# An antibody Fv against a DUF3805 domain-containing protein

The target is a DUF3805 domain-containing protein from Planctomycetota: MPATFEALGLKFLYPDNWKIAERASDEGIEGTTFDLPTGGFFSIERARGLASNDELIENIQAAIAKEYGEVEVDPVEMDDALPGEQTVDFRFYYLDLVIVSRLMIARIDDWKFVIQMQAESRDFEANELVMAAILKQIRG

The starting antibody is: VH: QVQLVQSGAEVKKPGASVKVSCKASGYTFTDYDIHWVRQAPGQGLEWMGRIYPYSGDTKYAPRLQDRVTMTRDTSTSTVYMELSSLRSEDTAVYYCARNTIFGLSYWGQGTTVTVSS VL: DVVMTQSPLSLPVTLGQPASISCKSSQSLLDRSGVNYLNWFQQRPGQSPRRLIYEASNRSSGVPDRFSGSGSGTDFTLKISRVEAEDVGVYYCMQTLEYPLTFGQGTRLEIK

Binder residues are marked heavy or light and numbered sequentially along each chain. All structures and binding outcomes are computed, and none has been tested experimentally.

The site centers on a target loop carrying Arg48 and Leu50. The heavy chain meets this loop, Arg46 and the stretch from Arg107 to Lys112. The light chain reaches target Leu50, Ser52, Asn53, Gly84 and Arg107. Each step modifies the parent sequence, the best design so far.

## Step 1: light T96Q

Light Thr96, in CDR-L3, rests against target Leu50. Next to the parent sequence, the T96Q variant is predicted to bind worse and is dropped. Glutamine still lies against Leu50, so the contacts leave the loss unexplained.

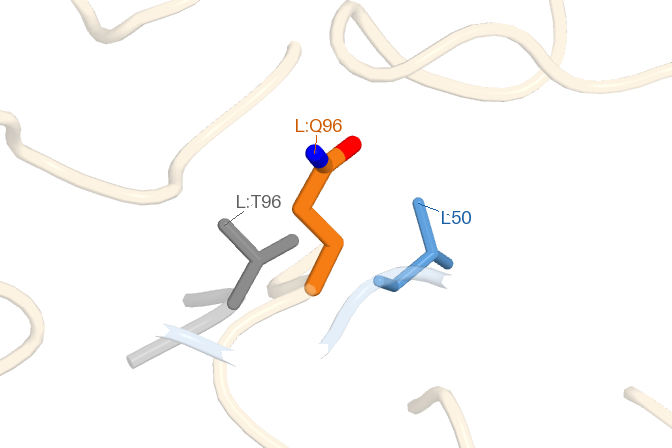
Light T96Q beside target Leu50, with the old side chain gray, the new one orange and the target blue. These views use one predicted model apiece and draw its polar contacts as dashes; only those that persist from model to model count as bonds in the text.

## Step 2: heavy G103P

Heavy Gly103, in CDR-H3, grazes target Leu50. The binder bearing G103P is expected to hold the target less well than the parent sequence. Proline presses on Leu50 and light Ser33 gains target Gln86, but restricting the loop's backbone may cost more than these contacts return.

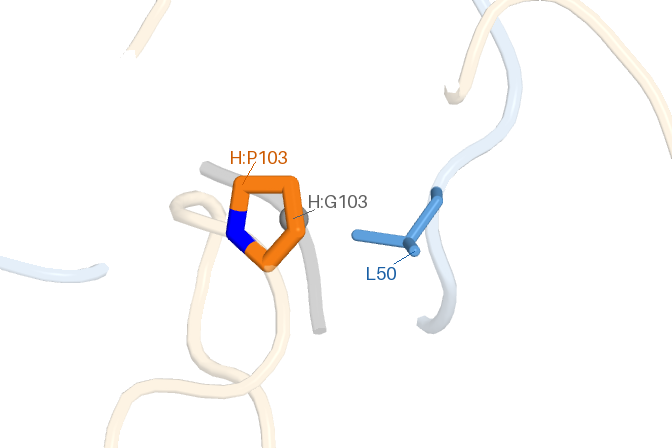
Heavy G103P beside target Leu50.

## Step 3: heavy Y54K

Heavy Tyr54, in CDR-H2, lies against target Gly28. According to the model, Y54K likely has little effect on binding, and the parent sequence stays. Lysine only brushes target Glu27 and Glu30, apparently exchanging one minor contact for another.

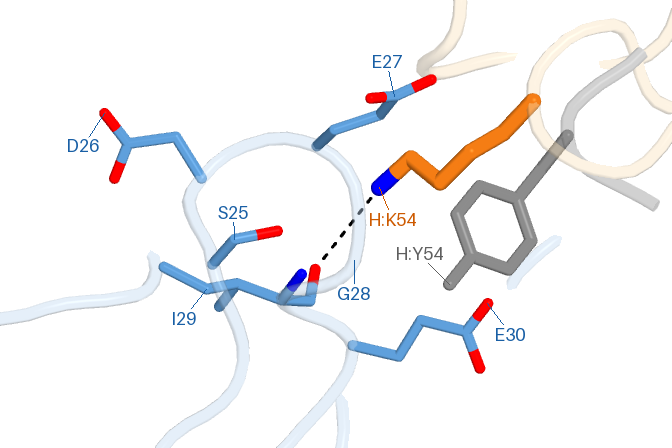
Heavy Y54K beside target Ser25 through Glu30.

## Step 4: light Y99V

Light Tyr99, in CDR-L3, skims target Leu50 and Glu55. With Y99V swapped in, predicted binding ends up much like that of the parent sequence, which is retained. Valine makes no lasting contact, suggesting that the ring contributes little at this stage.

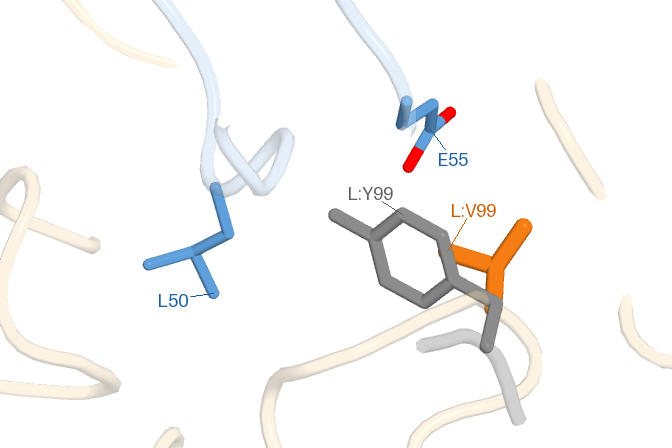
Light Y99V beside target Leu50 and Glu55.

## Step 5: heavy Y52D

Heavy Tyr52, in CDR-H2, leans on target Arg48. On this prediction, Y52D would leave binding about the same, so tyrosine stays. Aspartate forms a salt bridge with Arg48, the backbones of heavy Thr30 and Asp31 hydrogen-bond to that arginine, and heavy Tyr32 bonds to target Asp110. Lost ring packing and the cost of desolvating polar groups may cancel these gains.

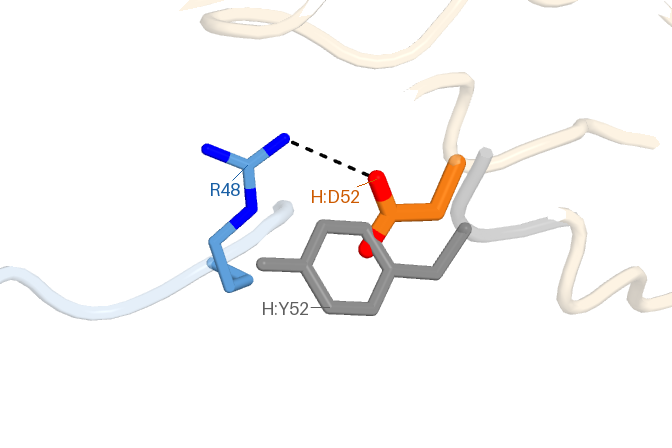
Heavy Y52D beside target Arg48.

## Step 6: heavy N99Y

Heavy Asn99, in CDR-H3, hydrogen-bonds to the backbone of target Arg48 and touches Leu50. The computed binding outlook for N99Y is positive, and the replacement joins the parent sequence.

Tyrosine gives up the hydrogen bond and covers target Gly49 and Leu50. Heavy Tyr32 and Thr100 also settle against target Asp110, the former with a hydrogen bond. A broad ring probably suits this surface because glycine leaves the backbone accessible beside a nonpolar leucine.

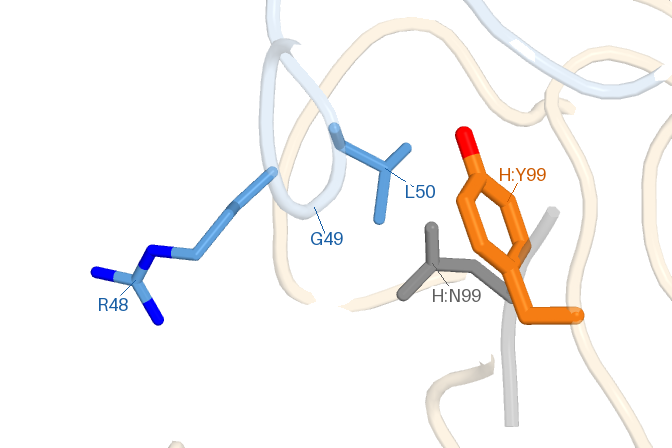
Heavy N99Y beside target Arg48, Gly49 and Leu50.

## Step 7: heavy Y52R

Heavy Tyr52 now touches target Arg48 and Glu30, hydrogen-bonding to the latter. Compared with the parent sequence, the Y52R variant binds worse in the model. Arginine lies against target Gly28 and Arg48 and loses Glu30. Since aspartate is tolerated here on an earlier parent, positive charge beside Arg48 is a plausible cause.

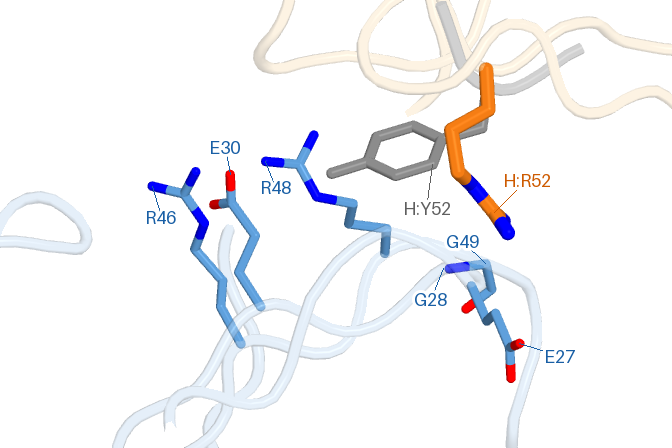
Heavy Y52R beside target Gly28, Glu30 and Arg48.

## Step 8: heavy I101K and light R32H/Y99F/L101V

Heavy Ile101, in CDR-H3, nestles against target Arg107, Asp110 and Trp111. Light Arg32, in CDR-L1, pairs with target Asp54. Light Tyr99 and Leu101 touch target Leu50, the tyrosine also bonding to its backbone.

The binder bearing these replacements is predicted to hold far less well than the parent sequence. No reliable pose emerges. Lysine near target Arg107 could be unfavorable, but no single replacement can be blamed.

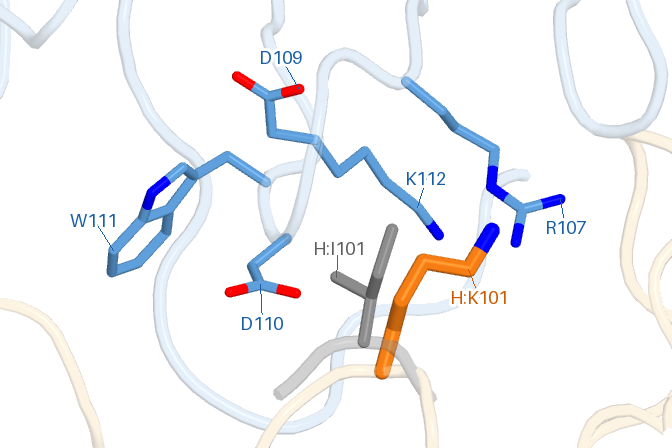
Heavy I101K, with the variant laid onto the earlier pose, beside target Arg107, Asp110 and Trp111.

## Step 9: heavy Y99T

Heavy Tyr99 covers target Gly49 and Leu50. From what the model says, Y99T likely diminishes binding, so tyrosine remains. Threonine scarcely reaches Leu50. Heavy Tyr32 loses its packing with target Asp110, light Arg32 its packing with Asp54, and light Asp31 its bond to Asn53. The large ring seems to help seat both chains.

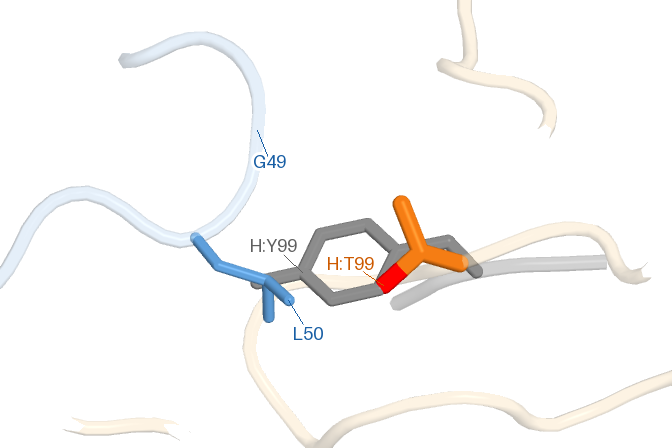
Heavy Y99T beside target Gly49 and Leu50.

## Step 10: heavy Y52Q/I101R and light D31Y/Y99R

Heavy Tyr52 meets target Glu30 and Arg48, and heavy Ile101 occupies the Trp111 patch. Light Asp31 and Tyr99 bond to the target backbone at Asn53 and Leu50, respectively. With all four swapped, the antibody ends up a far weaker predicted binder and is set aside.

The pose changes. Heavy Arg101 pairs with target Glu45, light Arg99 pairs with Glu27, and light Tyr31 meets Arg23 and Asp35, while heavy Gln52 has no stable partner. These new contacts apparently cannot replace the original interface.

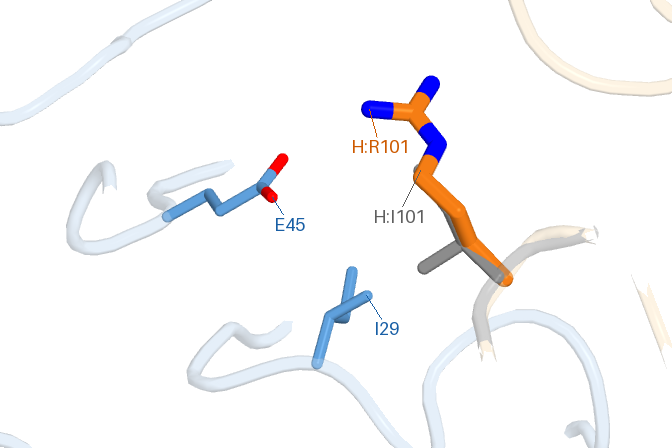
Heavy I101R, with the old binder laid onto the new pose, beside target Ile29 and Glu45.

## Step 11: light D31G

Light Asp31, in CDR-L1, touches target Asn53 and hydrogen-bonds to its backbone. On this prediction, D31G would make binding much weaker, and aspartate is kept. The variant cannot be placed with confidence. Glycine probably both removes an anchoring bond and loosens the loop.

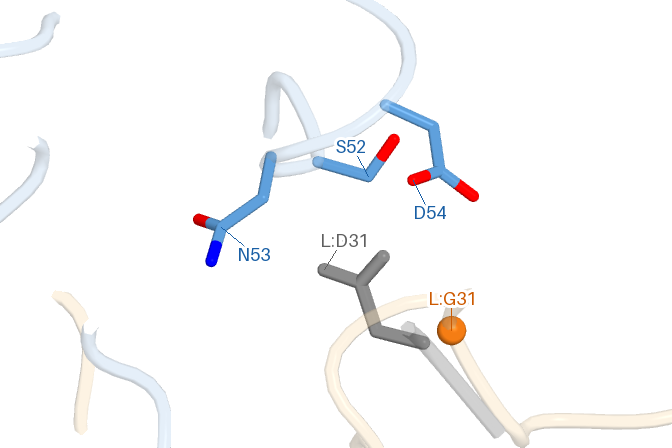
Light D31G beside target Ser52, Asn53 and Asp54.

## Step 12: light R32S

Light Arg32 forms a salt bridge with Asp54 in a target helix. The modeled binding outlook for R32S is favorable, and it is carried forward.

Serine hydrogen-bonds to Asp54 through both backbone and side chain, and also to target Gln86. Light Asp31 gains packing with target Asp54, and light Ser33 with Asn53. The small residue likely lets the loop fit more closely, which can outweigh an exposed salt bridge.

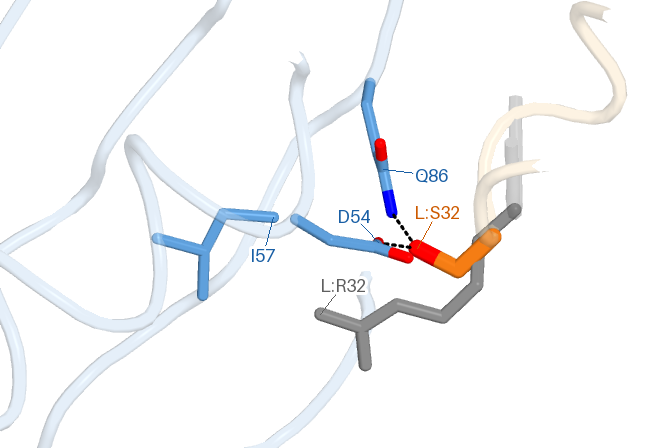
Light R32S beside target Asp54, Ile57 and Gln86.

## Step 13: light S33F

Light Ser33 sits among target Asn53, Gly84 and Gln86, hydrogen-bonding to Asn53. Next to the parent sequence, the S33F variant is predicted to bind far worse.

Phenylalanine touches target Asn53, Asp54, Ile57 and Gln86, but the serine's bond disappears, as do those from light Asp31 to Asn53 and light Ser32 to Gln86. The ring's bulk probably displaces the loop from its polar partners.

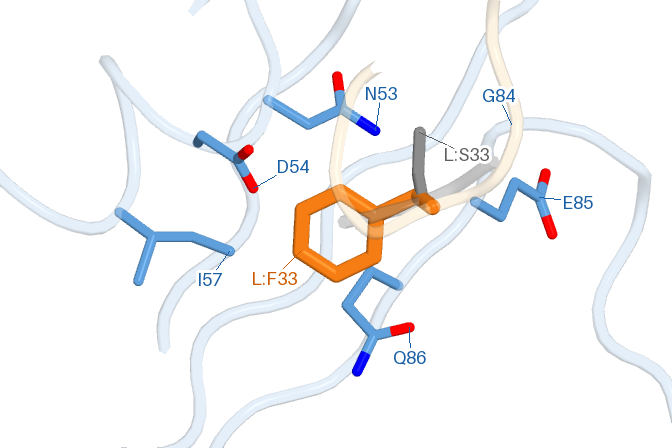
Light S33F beside target Asn53, Asp54, Ile57 and Gln86.

## Step 14: light D31T/Y37T/E55V/Y99L

Light Asp31 and Tyr37 bond to the backbone of target Asn53, and light Tyr99 to that of Leu50. Light Glu55, in CDR-L2, pairs with target Arg107. The binder bearing these replacements is expected to hold much less well than the parent sequence, and it finds no dependable pose. Removing several polar anchors together is the likely cause, though their individual shares are unknown.

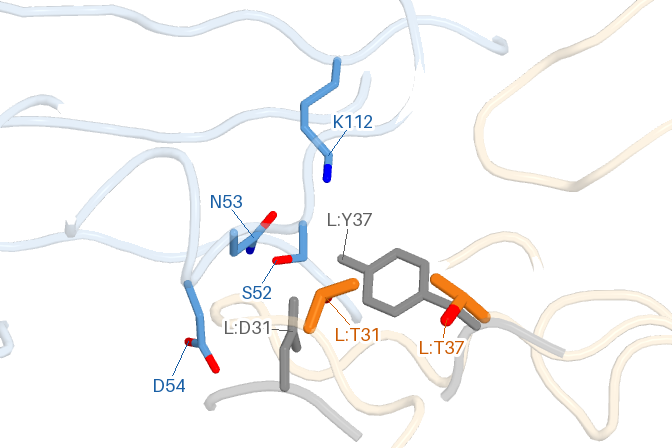
Light D31T/Y37T, with the variant laid onto the earlier pose, beside target Ser52, Asn53, Asp54 and Lys112.

## Step 15: heavy Y54K/F102Y and light V35I/T96Q

Heavy Phe102, in CDR-H3, rests on target Asp110. The others make glancing contacts: heavy Tyr54 with target Glu30, light Val35 in CDR-L1 with Gly84 and Arg107, and light Thr96 with Leu50. According to the model, the combination likely enhances binding, and all four replacements enter the parent sequence.

Heavy Lys54 forms a salt bridge with target Glu30, despite nearby Arg46, and light Ile35 fits against target Gly84 and Arg107. Heavy Tyr102 and light Gln96 make only faint contact. Backbone hydrogen bonds appear from heavy Asp31 to target Trp111 and from heavy Ile101 to Asp110, while heavy Tyr99 loses Gly49.

The added pairing and packing may explain the gain, but credit belongs to the set. Alone on the starting sequence, Y54K is predicted to be neutral and T96Q unfavorable.

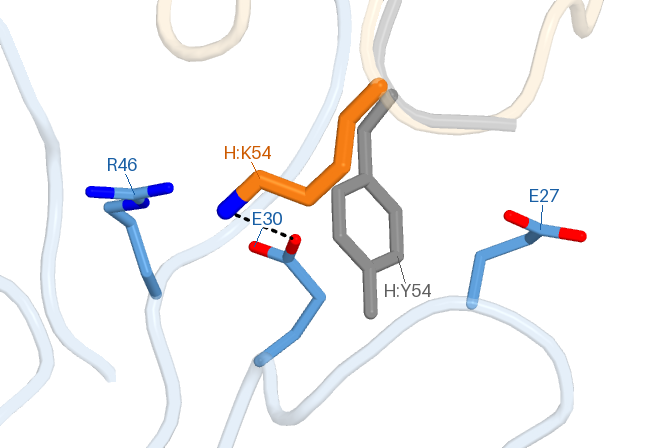
Heavy Y54K beside target Glu27, Glu30 and Arg46.

## Step 16: heavy D31S/Y99F/I101V/Y102F

Heavy Asp31, in CDR-H1, pairs with target Arg46 and contacts Trp111. Heavy Tyr99 covers target Leu50, while heavy Ile101 meets Arg107, Asp110 and Trp111, with heavy Tyr102 at the edge of that patch. With these replacements swapped in, the antibody ends up a weaker predicted binder, and the parent sequence stands.

Heavy Ser31 still touches target Trp111 but loses the hydrogen bond to it and the Arg46 salt bridge. Heavy Phe99 covers target Gly49 and Leu50, heavy Val101 trades Arg107 for Lys112, and heavy Phe102 remains peripheral. The lost salt bridge is a plausible cause, although it is not tested alone.

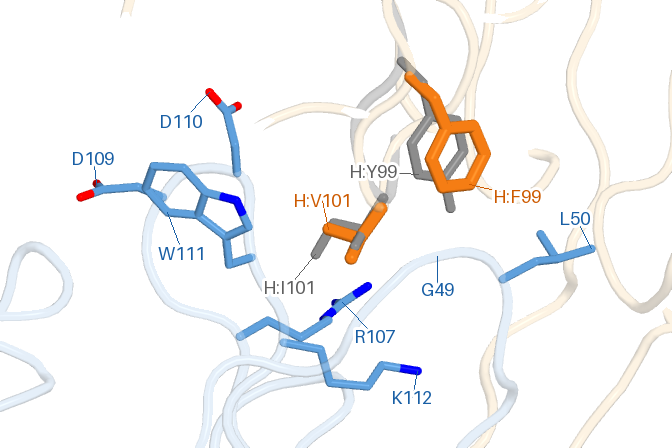
Heavy Y99F/I101V beside target Gly49, Leu50, Arg107, Asp110 and Trp111.

## The resulting design

The best design comes from step 15 and is predicted to bind far better than the start, with a confidently modeled interface. It carries heavy Y54K/N99Y/F102Y and light R32S/V35I/T96Q: VH: QVQLVQSGAEVKKPGASVKVSCKASGYTFTDYDIHWVRQAPGQGLEWMGRIYPKSGDTKYAPRLQDRVTMTRDTSTSTVYMELSSLRSEDTAVYYCARYTIYGLSYWGQGTTVTVSS VL: DVVMTQSPLSLPVTLGQPASISCKSSQSLLDSSGINYLNWFQQRPGQSPRRLIYEASNRSSGVPDRFSGSGSGTDFTLKISRVEAEDVGVYYCMQQLEYPLTFGQGTRLEIK

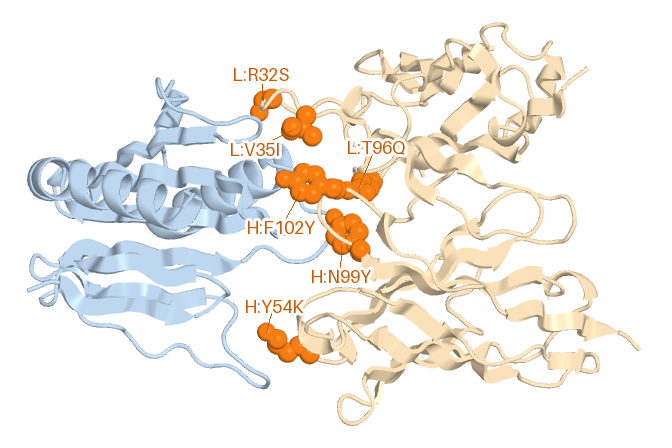
The final complex, with the target pale blue, the binder pale orange and the side chains that differ from the start as orange spheres.

## What the target asks of a binder

The predictions most clearly favor a large aromatic residue at heavy 99, over target Leu50, and a compact polar CDR-L1. Light Asp31 bonds to the backbone of target Asn53, while serines at light 32 and 33 fit against Asn53, Asp54 and Gln86.

The favored design also meets target Arg46, Arg48 and Arg107 with heavy Asp31, heavy Asp33 and light Glu55, and places nonpolar heavy Ile101 against Trp111, though none of these is varied alone. Lysine at heavy 54 and isoleucine at light 35 are favored as part of a combination.

The predictions argue against glycine at light 31, a bulky ring at light 33, a short side chain at heavy 99, arginine at heavy 52 and proline at heavy 103. Combinations that put positive charge at heavy 101 or remove several light-chain anchors also fare poorly.